Q: The target is the addiction module toxin RelE, from the Microgenomates group.

Target sequence: MFRISISPEAKSQLKSIKKRHQNAIKIVIDDLKENPYLGKPLGRELTGKYSYRVGIYRIIYKINKKDKTVQILTAGHRSSVYN

Starting nanobody: QVQLQESGGGLVQAGGSLRLSCAASERTSSRYNMGWFRQGPGKEREFAAAIRGSRGSTYYADSVKGRFTISRDNDKNTVYLQMNSLKPDDTAVYYCAAGRGYFGPYSDLGSEPDYWGQGTQVTVSS

In silico complex, binder last:
């Protein structure tokens, strides 16, 4: 299984989200431990990153295969995570 | 494409129990999250229970927590919902569901399953 690392930015964004929605996001982050390739690979300036959808929210992350770590970079409303 | 077939619905007295089954046309444990939704008379369809990932983590709506148990038999491609201590408010059509994304107790997220069964009626008399 992969380990999860959450960036300071992602932690801050999660804190600003409704608690009940934070719970849903945490559940799908656990899915990434089992299979980090569940998300959609991103292109252009975000090449090498992945996006996993949670309703109106998106989780943007990288996969470190060598360390077996999923690095959560941002987590927030779909309108704000690509800025 | 996944086909889902529910069974086990019926009429039961308040306080009673029922066990619903949902047979999937293919193996779903590593590819899909599985769950149950329900729709009562005049209400929107709502989440009831889910079992996620190959490890089978379970999640429940607050309204059924402690009374309902979701389980899975991977050899039979079947998901079960054991419903205990049934109340008249549990009267609904129960739908089996499958999907790769999130679906769970927080309907205001706007997430939906990818596949639905036809539904099975559960009626709880007082």
């Amino acid at each position: 299984m992969f380990r999860i690392s959450i960036s300071p930015e992602a932690k801050s964004q999660l804190k600003s989200i409704k608690k009940r929605h934070q719970n849903a996001i945490k559940i799908v982050i656990d899915d990434l431990k089992e299979n980090p390739y569940l998300g959609k690979p991103l292109g252009r300036e975000l090449t090498g990153k992945y996006s996993y959808r949670v309703g109106i929210y998106r989780i943007i992350y990288k996969i470190n295969k060598k360390d077996k770590t999923v690095q959560i970079l941002t987590a927030g409303h779909r309108s704000s995570v690509y800025n | 494409q996944v086909q889902l077939q529910e069974s086990g619905g019926g009429l039961v007295q308040a306080g009673g129990s029922l066990r619903l089954s949902c047979a999937a046309s293919e193996r779903t444990s590593s590819r899909y999250n599985m769950g149950w939704f329900r729709q009562g008379p005049g209400k929107e369809r709502e989440f009831a229970a889910a079992i996620r990932g190959s490890r089978g983590s379970t999640y429940y709506a607050d309204s059924v927590k402690g009374r309902f148990t979701i389980s899975r038999d991977n050899d039979k491609n079947t998901v079960y919902l054991q419903m205990n201590s049934l109340k008249p408010d549990d009267t609904a059509v129960y739908y089996c569901a499958a999907g790769r994304g999130y679906f769970g107790p927080y309907s205001d997220l706007g997430s939906e399953p990818d596949y639905w069964g036809q539904g099975t009626q559960v009626t709880v008399s007082s």

A: Every structure and binding outcome here comes from computation, not from experiment.

Q: Numbering each chain sequentially, what happens with phenylalanine in place of the binder's Arg52 and arginine in place of its Asp108?

A: Arg52 lies against target Ile27 and pairs with Asp31, while Asp108 forms salt bridges with target Lys18 and Arg20 and hydrogen-bonds to His21. Predicted affinity decreases, and no reliable binding mode emerges. Arginine facing a basic patch is plausibly repelled, though both changes remove salt bridges. The start remains the running best.

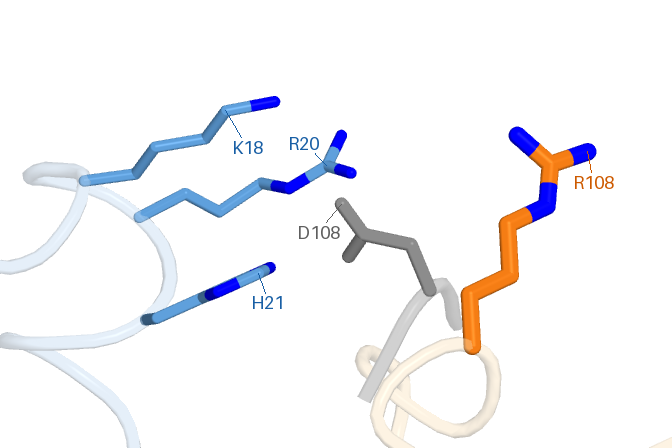
Arginine in place of Asp108 near target Lys18, Arg20 and His21, with old side chains gray, new ones orange and target residues blue. Each close-up shows one of several predicted models, with close polar atoms joined by dashes; the text follows the consensus of the predictions, so the two can differ.

Q: What about proline in place of Ser54 and alanine in place of Tyr106?

A: Ser54 hydrogen-bonds to target Glu34, and Tyr106 covers target Arg20, Asn23 and Ala24. Predicted affinity is essentially unchanged, so the start stays. Proline rests against target Glu34 and Asn35, while alanine only grazes Arg20. New hydrogen bonds to target Arg53 may offset the losses.

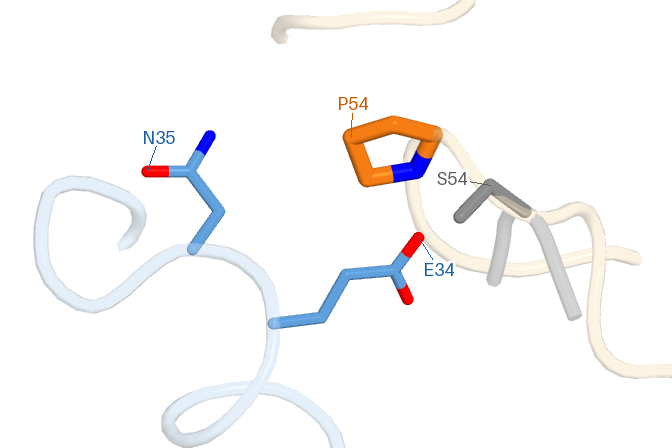
Proline in place of Ser54, beside target Glu34 and Asn35.

Q: And phenylalanine in place of Arg52, with tyrosine in place of Gly101?

A: Arg52 contacts target Ile27 and Asp31; Gly101, in CDR3, hardly reaches target Tyr52. This candidate is predicted to stabilize the complex greatly and becomes the running best. Phe52 keeps the Ile27 contact without the salt bridge. Tyr101 lies against target Tyr52 and Arg53, and the binder's Tyr102 gains a backbone hydrogen bond to that tyrosine. A ring covering previously unused strand surface probably helps, although neither change is isolated.

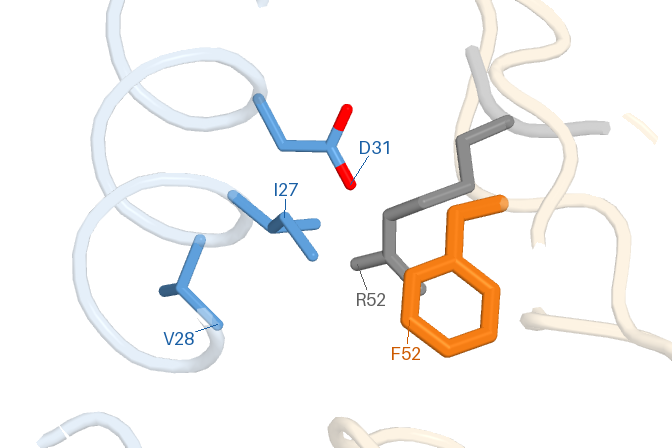
Phenylalanine in place of Arg52, with target Ile27, Val28 and Asp31.

Q: How do proline in place of Asp108 and valine in place of Leu109 fare?

A: Asp108 binds the target's basic patch. Leu109 nestles among target His21, Val54 and Tyr57, with a backbone hydrogen bond to Ile56. Predicted affinity falls, and the pair is dropped. Proline takes over leucine's side-chain partners, while valine touches Ile56 and keeps the backbone bond. Nonpolar contact apparently cannot make up for the lost charge pairing.

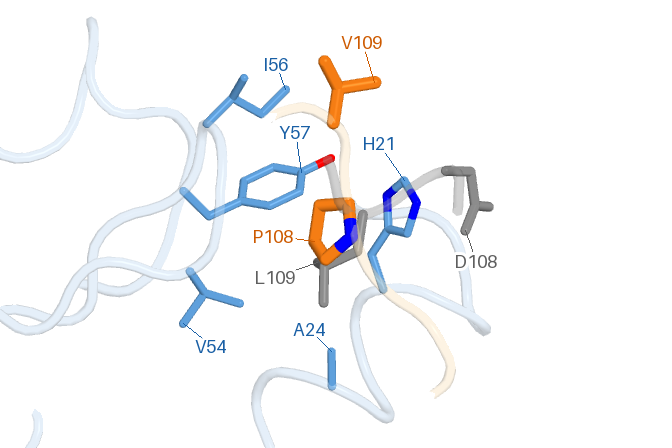
Proline and valine in place of Asp108 and Leu109 near target His21, Val54, Ile56 and Tyr57, with the old binder overlaid on the new pose.

Q: Suppose there is tyrosine in place of Ser54 and asparagine in place of Tyr101?

A: Ser54 now just brushes target Glu34, while Tyr101 covers target Tyr52 and Arg53. A large predicted destabilization rules this out, and the binder has no dependable placement. Asparagine probably cannot replace the ring's broad surface, but added bulk at 54 may also matter.

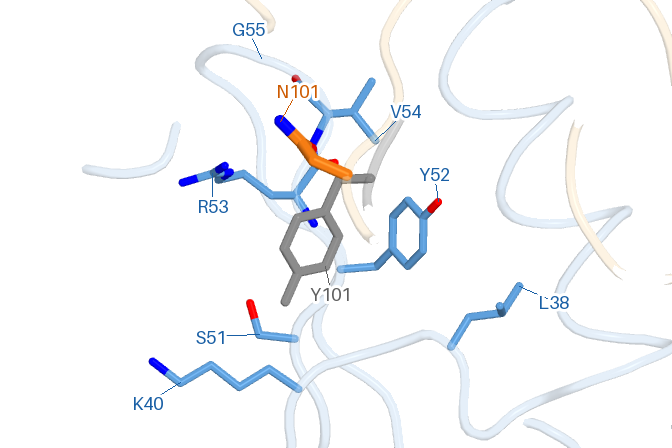
Asparagine in place of Tyr101, beside target Leu38, Lys40 and Ser51 through Gly55.

Q: What about isoleucine in place of both Arg31 and Ser111?

A: The binder's Arg31, in CDR1, has no lasting target contact, and Ser111 skims target Gly55. Predicted affinity drops sharply, so neither is kept. Neither isoleucine finds a steady partner, and the binder's Leu109 loses target Val54. With other contacts gained nearby, the interface does not explain so large a drop.

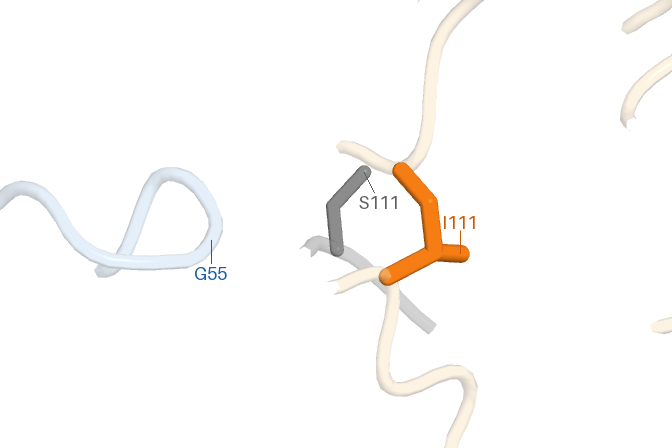
Isoleucine in place of Ser111, near target Gly55.

Q: Next, asparagine in place of Gly53 and valine in place of Tyr59?

A: In CDR2, Gly53 lightly touches target Asp31 and Tyr59 leans on target Ile27. Predicted affinity increases, making this the running best. Both new side chains make only faint contact, but their neighbors shift: binder Ser54 settles against target Asp31 and Glu34, and binder Arg55 trades its Glu34 salt bridge for a backbone hydrogen bond to Asp31. The benefit may come from reseating the loop.

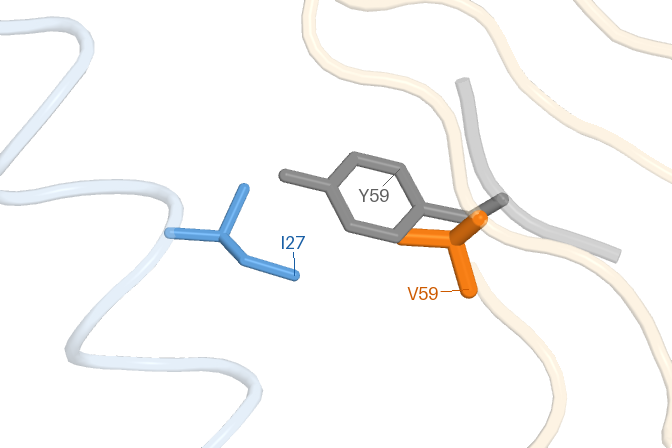
Valine in place of Tyr59, beside target Ile27.

Q: What follows from alanine in place of Tyr101 and serine in place of Asp108?

A: Tyr101 rests on target Tyr52 and Arg53; Asp108 engages target Lys18, Arg20 and His21. The candidate is predicted to destabilize the complex severely and is discarded. No convincing pose remains, perhaps because a ring and a complementary charge vanish together.

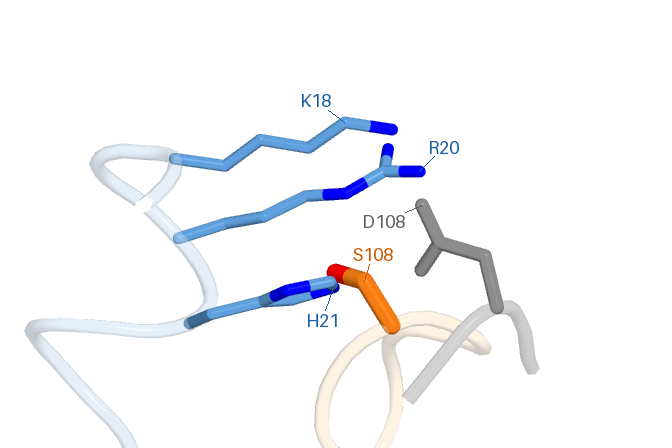
Serine in place of Asp108, overlaid on the earlier pose near target Lys18, Arg20 and His21.

Q: And lysine in place of Tyr102, with glutamate in place of Asp108?

A: Tyr102 sits among target Ala24, Ile27, Val28 and Val54, and Asp108 faces the basic patch. Predicted affinity plunges, leaving the running best in place and the candidate's pose uncertain. Lysine would bring charge into a nonpolar site, the likelier problem, though glutamate's extra length could also misplace its acid group.

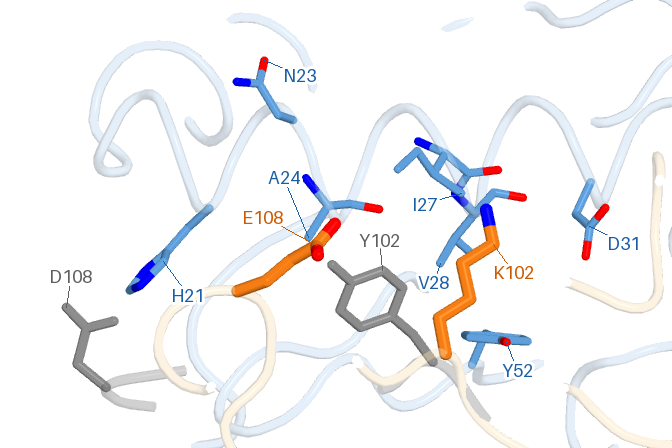
Lysine and glutamate in place of Tyr102 and Asp108, overlaid on the earlier pose near target His21, Ala24, Ile27 and Val28.

Q: How about glycine in place of Asn53 and valine in place of Ser111?

A: Asn53 grazes target Asp31 and Leu38, and Ser111 grazes target Gly55. The complex is predicted to be much less stable, so both are set aside. Glycine's backbone bonds to Asp31 and valine meets Gly55, but binder Ser54 and Arg55 lose their hold on Asp31. Asparagine may support the loop's shape.

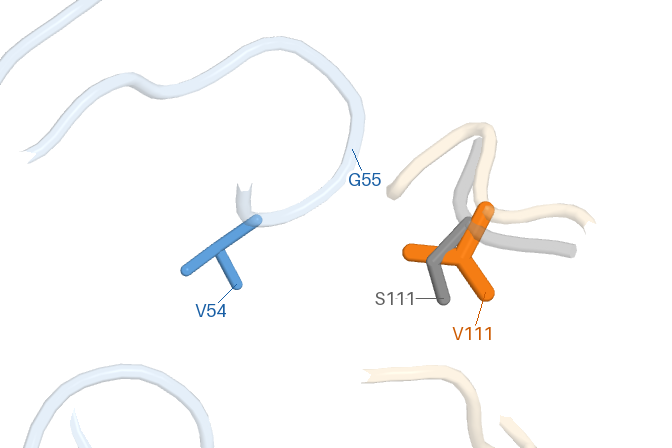
Valine in place of Ser111, near target Val54 and Gly55.

Q: What of arginine in place of Asn53 and asparagine in place of Gly110?

A: Asn53 lies at the edge of target Asp31 and Leu38; Gly110 scarcely meets target Gly55. Predicted affinity decreases steeply, and neither carries forward. Arginine forms a salt bridge with Asp31, yet binder Ser54 and Arg55 again lose that residue. The bridge may come at the loop's expense, or Asn110, still barely in contact, may strain CDR3.

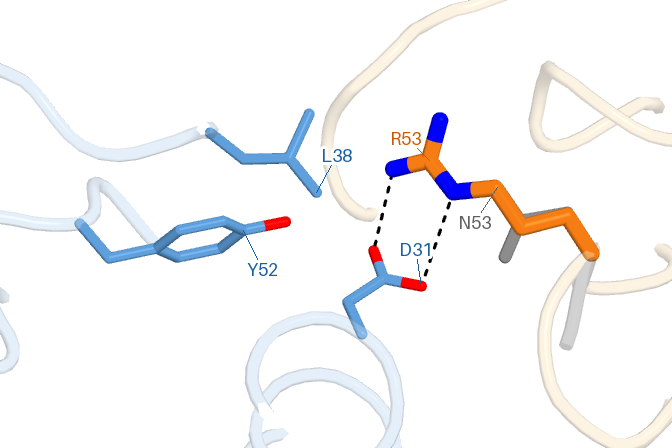
Arginine in place of Asn53 near target Asp31, Leu38 and Tyr52, with the old binder overlaid on the new pose.

Q: Consider glycine in place of Tyr101 and arginine in place of Asp108.

A: Tyr101 contacts target Tyr52 and Arg53, while Asp108 pairs with target Lys18 and Arg20. A heavy loss of predicted affinity eliminates this candidate, which has no trustworthy pose. Removing the ring while setting positive charge against positive charge probably weakens both sites.

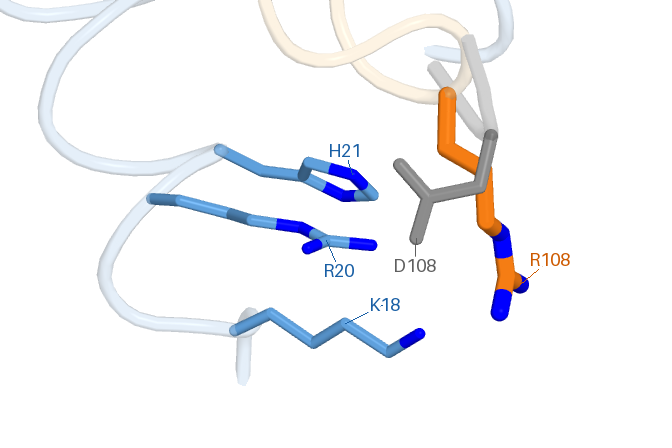
Arginine in place of Asp108, overlaid on the earlier pose near target Lys18, Arg20 and His21.

Q: What about glutamine in place of Tyr102 and phenylalanine in place of Leu109?

A: Tyr102 occupies the nonpolar site around target Val28, and Leu109 fits against target His21, Val54 and Tyr57. Together the changes are predicted to destabilize the complex strongly and are rejected. The binder cannot be placed with confidence. Glutamine may be too polar for its site, and phenylalanine too bulky.

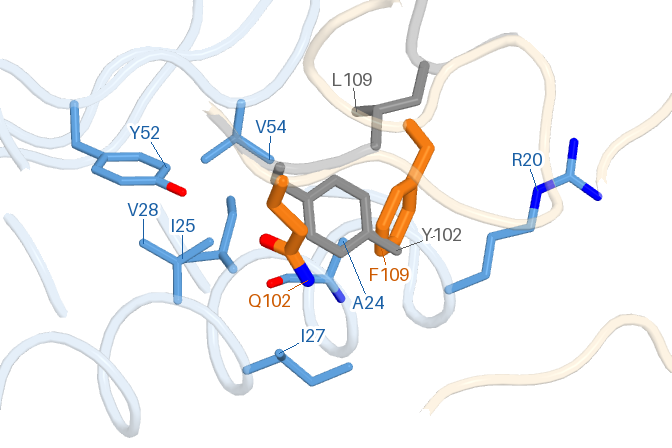
Glutamine and phenylalanine in place of Tyr102 and Leu109, overlaid on the earlier pose near target Arg20, Ala24, Val28 and Val54.

Q: And proline in place of Phe52, with tyrosine in place of Ser54?

A: Phe52 rests on target Ile27, and Ser54 on target Asp31 and Glu34. Predicted affinity is far lower, so the running best stands. Tyrosine hydrogen-bonds to Asp31 and reaches target Leu38, but proline has no steady partner, and binder Arg55 loses target Met1 and Asp31. Uncovering Ile27 and distorting the loop likely outweigh the gains.

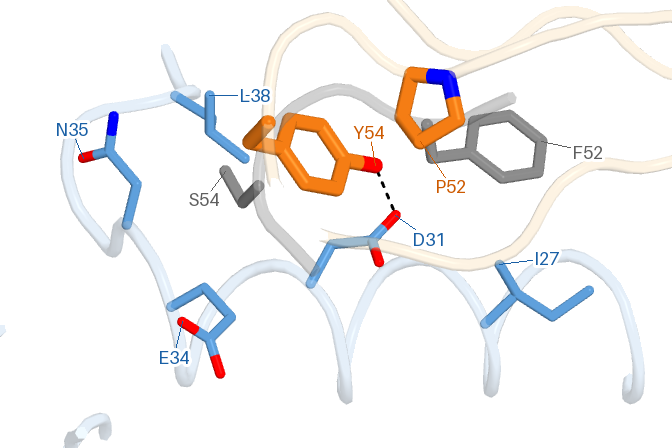
Proline and tyrosine in place of Phe52 and Ser54, near target Ile27, Asp31, Glu34 and Leu38.

Q: How do glycine in place of Asn53 and leucine in place of Arg100 do?

A: Asn53 brushes target Asp31 and Leu38; Arg100 skirts target Leu38, Gly39, Lys40 and Tyr52. Predicted affinity declines, and neither is retained. Glycine only grazes Asp31, and leucine only Tyr52. Binder Ser54 and Arg55 once more release Asp31, supporting an indirect role for asparagine.

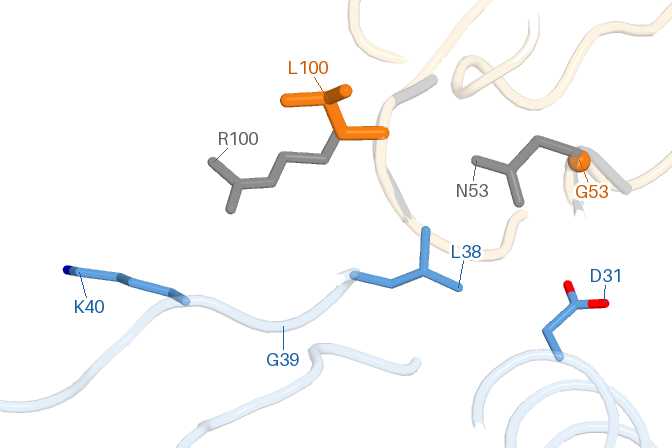
Glycine and leucine in place of Asn53 and Arg100, near target Asp31, Leu38, Gly39 and Lys40.

Q: What about tyrosine in place of Arg55 and phenylalanine in place of Tyr102?

A: Arg55 lies along target Met1, Asp30 and Glu34, its backbone bonded to Asp31. Tyr102 fills the nonpolar site and bonds through its backbone to target Tyr52. The pair is predicted to destabilize the complex and is dropped. Phenylalanine preserves those contacts, while Tyr55 exchanges Glu34 for closer contact with Asp31. Losing positive charge beside an acidic stretch may hurt, as may losing the hydroxyl at 102.

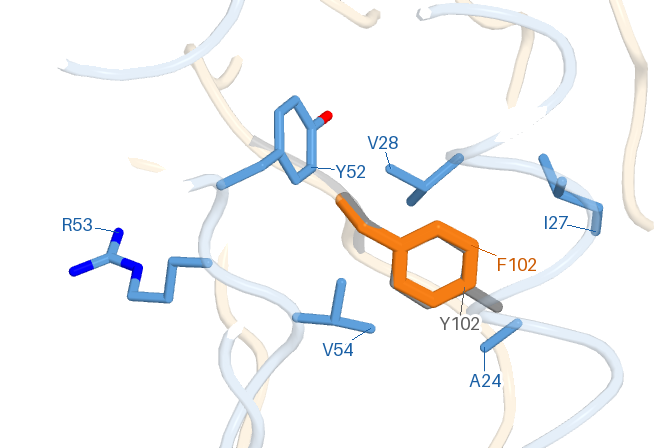
Phenylalanine in place of Tyr102, among target Ala24, Ile27, Val28, Tyr52 and Val54.

Q: Then glycine in place of Tyr101 and serine in place of Gly110?

A: Tyr101 lies across target Tyr52 and Arg53, and Gly110 is just within reach of target Gly55. Predicted affinity falls greatly, no pose is credible, and the candidate goes no further. The missing ring is a likely cause, but the start docks with glycine there, so Ser110 may contribute.

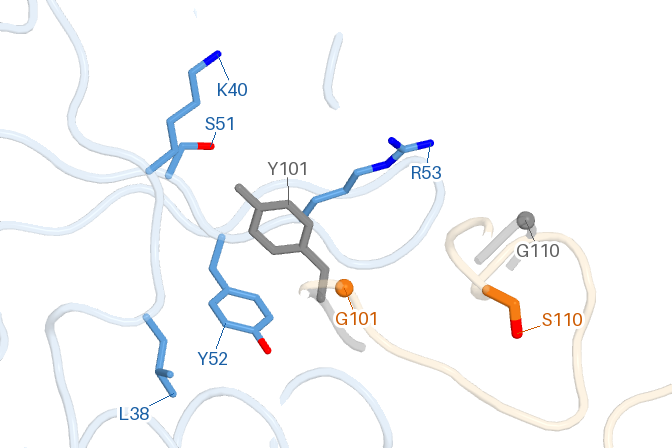
Glycine and serine in place of Tyr101 and Gly110, with target Leu38, Lys40, Ser51, Tyr52 and Arg53.

Q: And leucine in place of Arg100, with phenylalanine in place of Tyr102?

A: Arg100 makes glancing contacts around target Lys40; Tyr102 sits against target Ala24, Ile27, Val28 and Val54. The predicted destabilization is large, so both are left behind. Phenylalanine keeps the same partners and leucine grazes target Tyr52, so the contacts offer little explanation.

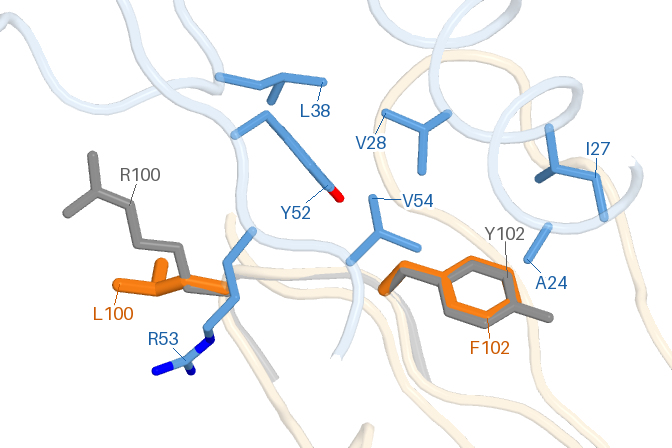
Leucine and phenylalanine in place of Arg100 and Tyr102, near target Ile27, Val28, Leu38, Tyr52 and Val54.

Q: What about glycine in place of Ser54 and glutamine in place of Tyr106?

A: Ser54 touches target Asp31 and Glu34, and Tyr106 now leans only on target Arg20. The changes are predicted to stabilize the complex, giving a new running best. Glutamine hydrogen-bonds to Arg20's backbone and rests against Arg20 and His21, plausibly suiting this polar patch better. Glycine makes only light contact and may relax CDR2, though binder Arg55 now approaches the like-charged target Lys33.

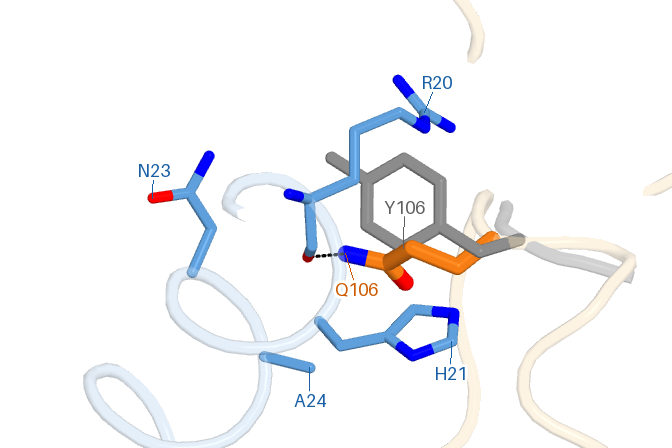
Glutamine in place of Tyr106, beside target Arg20, His21, Asn23 and Ala24.

Q: Which design is best overall?

A: That last candidate, with far higher predicted affinity than the start and a confidently modelled interface. It carries Phe52, Asn53, Gly54, Val59, Tyr101 and Gln106.

Final sequence: QVQLQESGGGLVQAGGSLRLSCAASERTSSRYNMGWFRQGPGKEREFAAAIFNGRGSTVYADSVKGRFTISRDNDKNTVYLQMNSLKPDDTAVYYCAAGRYYFGPQSDLGSEPDYWGQGTQVTVSS

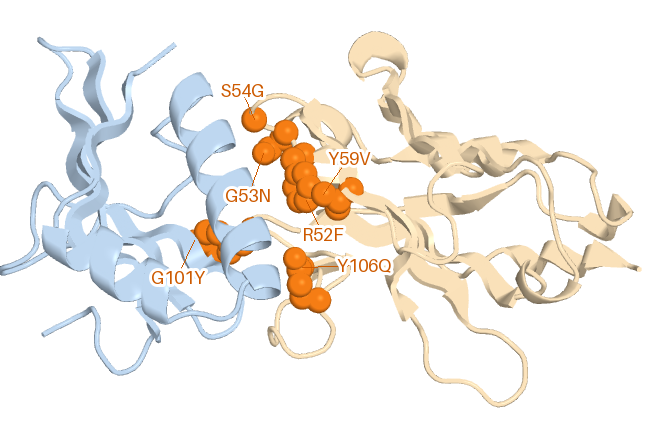
The whole final complex, with the target pale blue, the binder pale orange and side chains that differ from the start as orange spheres.

Q: What does this target want from a binder?

A: Because changes come in pairs, individual roles are inferred. In CDR3, the predictions favor tyrosine at 101 over target Tyr52 and Arg53, tyrosine at 102 in the nonpolar site, and leucine at 109 against target His21, Val54 and Tyr57. They favor aspartate at 108 facing target Lys18 and His21, with a hydrogen-bonding glutamine at 106 beside target Arg20.

In CDR2, they favor phenylalanine at 52 on target Ile27, asparagine at 53, a small residue at 54, and arginine at 55 along the acidic stretch. They disfavor removing the charge at 108 or reversing it, shrinking 101, putting lysine or glutamine at 102, and adding bulk at 110 or 111. Even a lightly contacting residue such as the binder's Arg100 appears best left alone.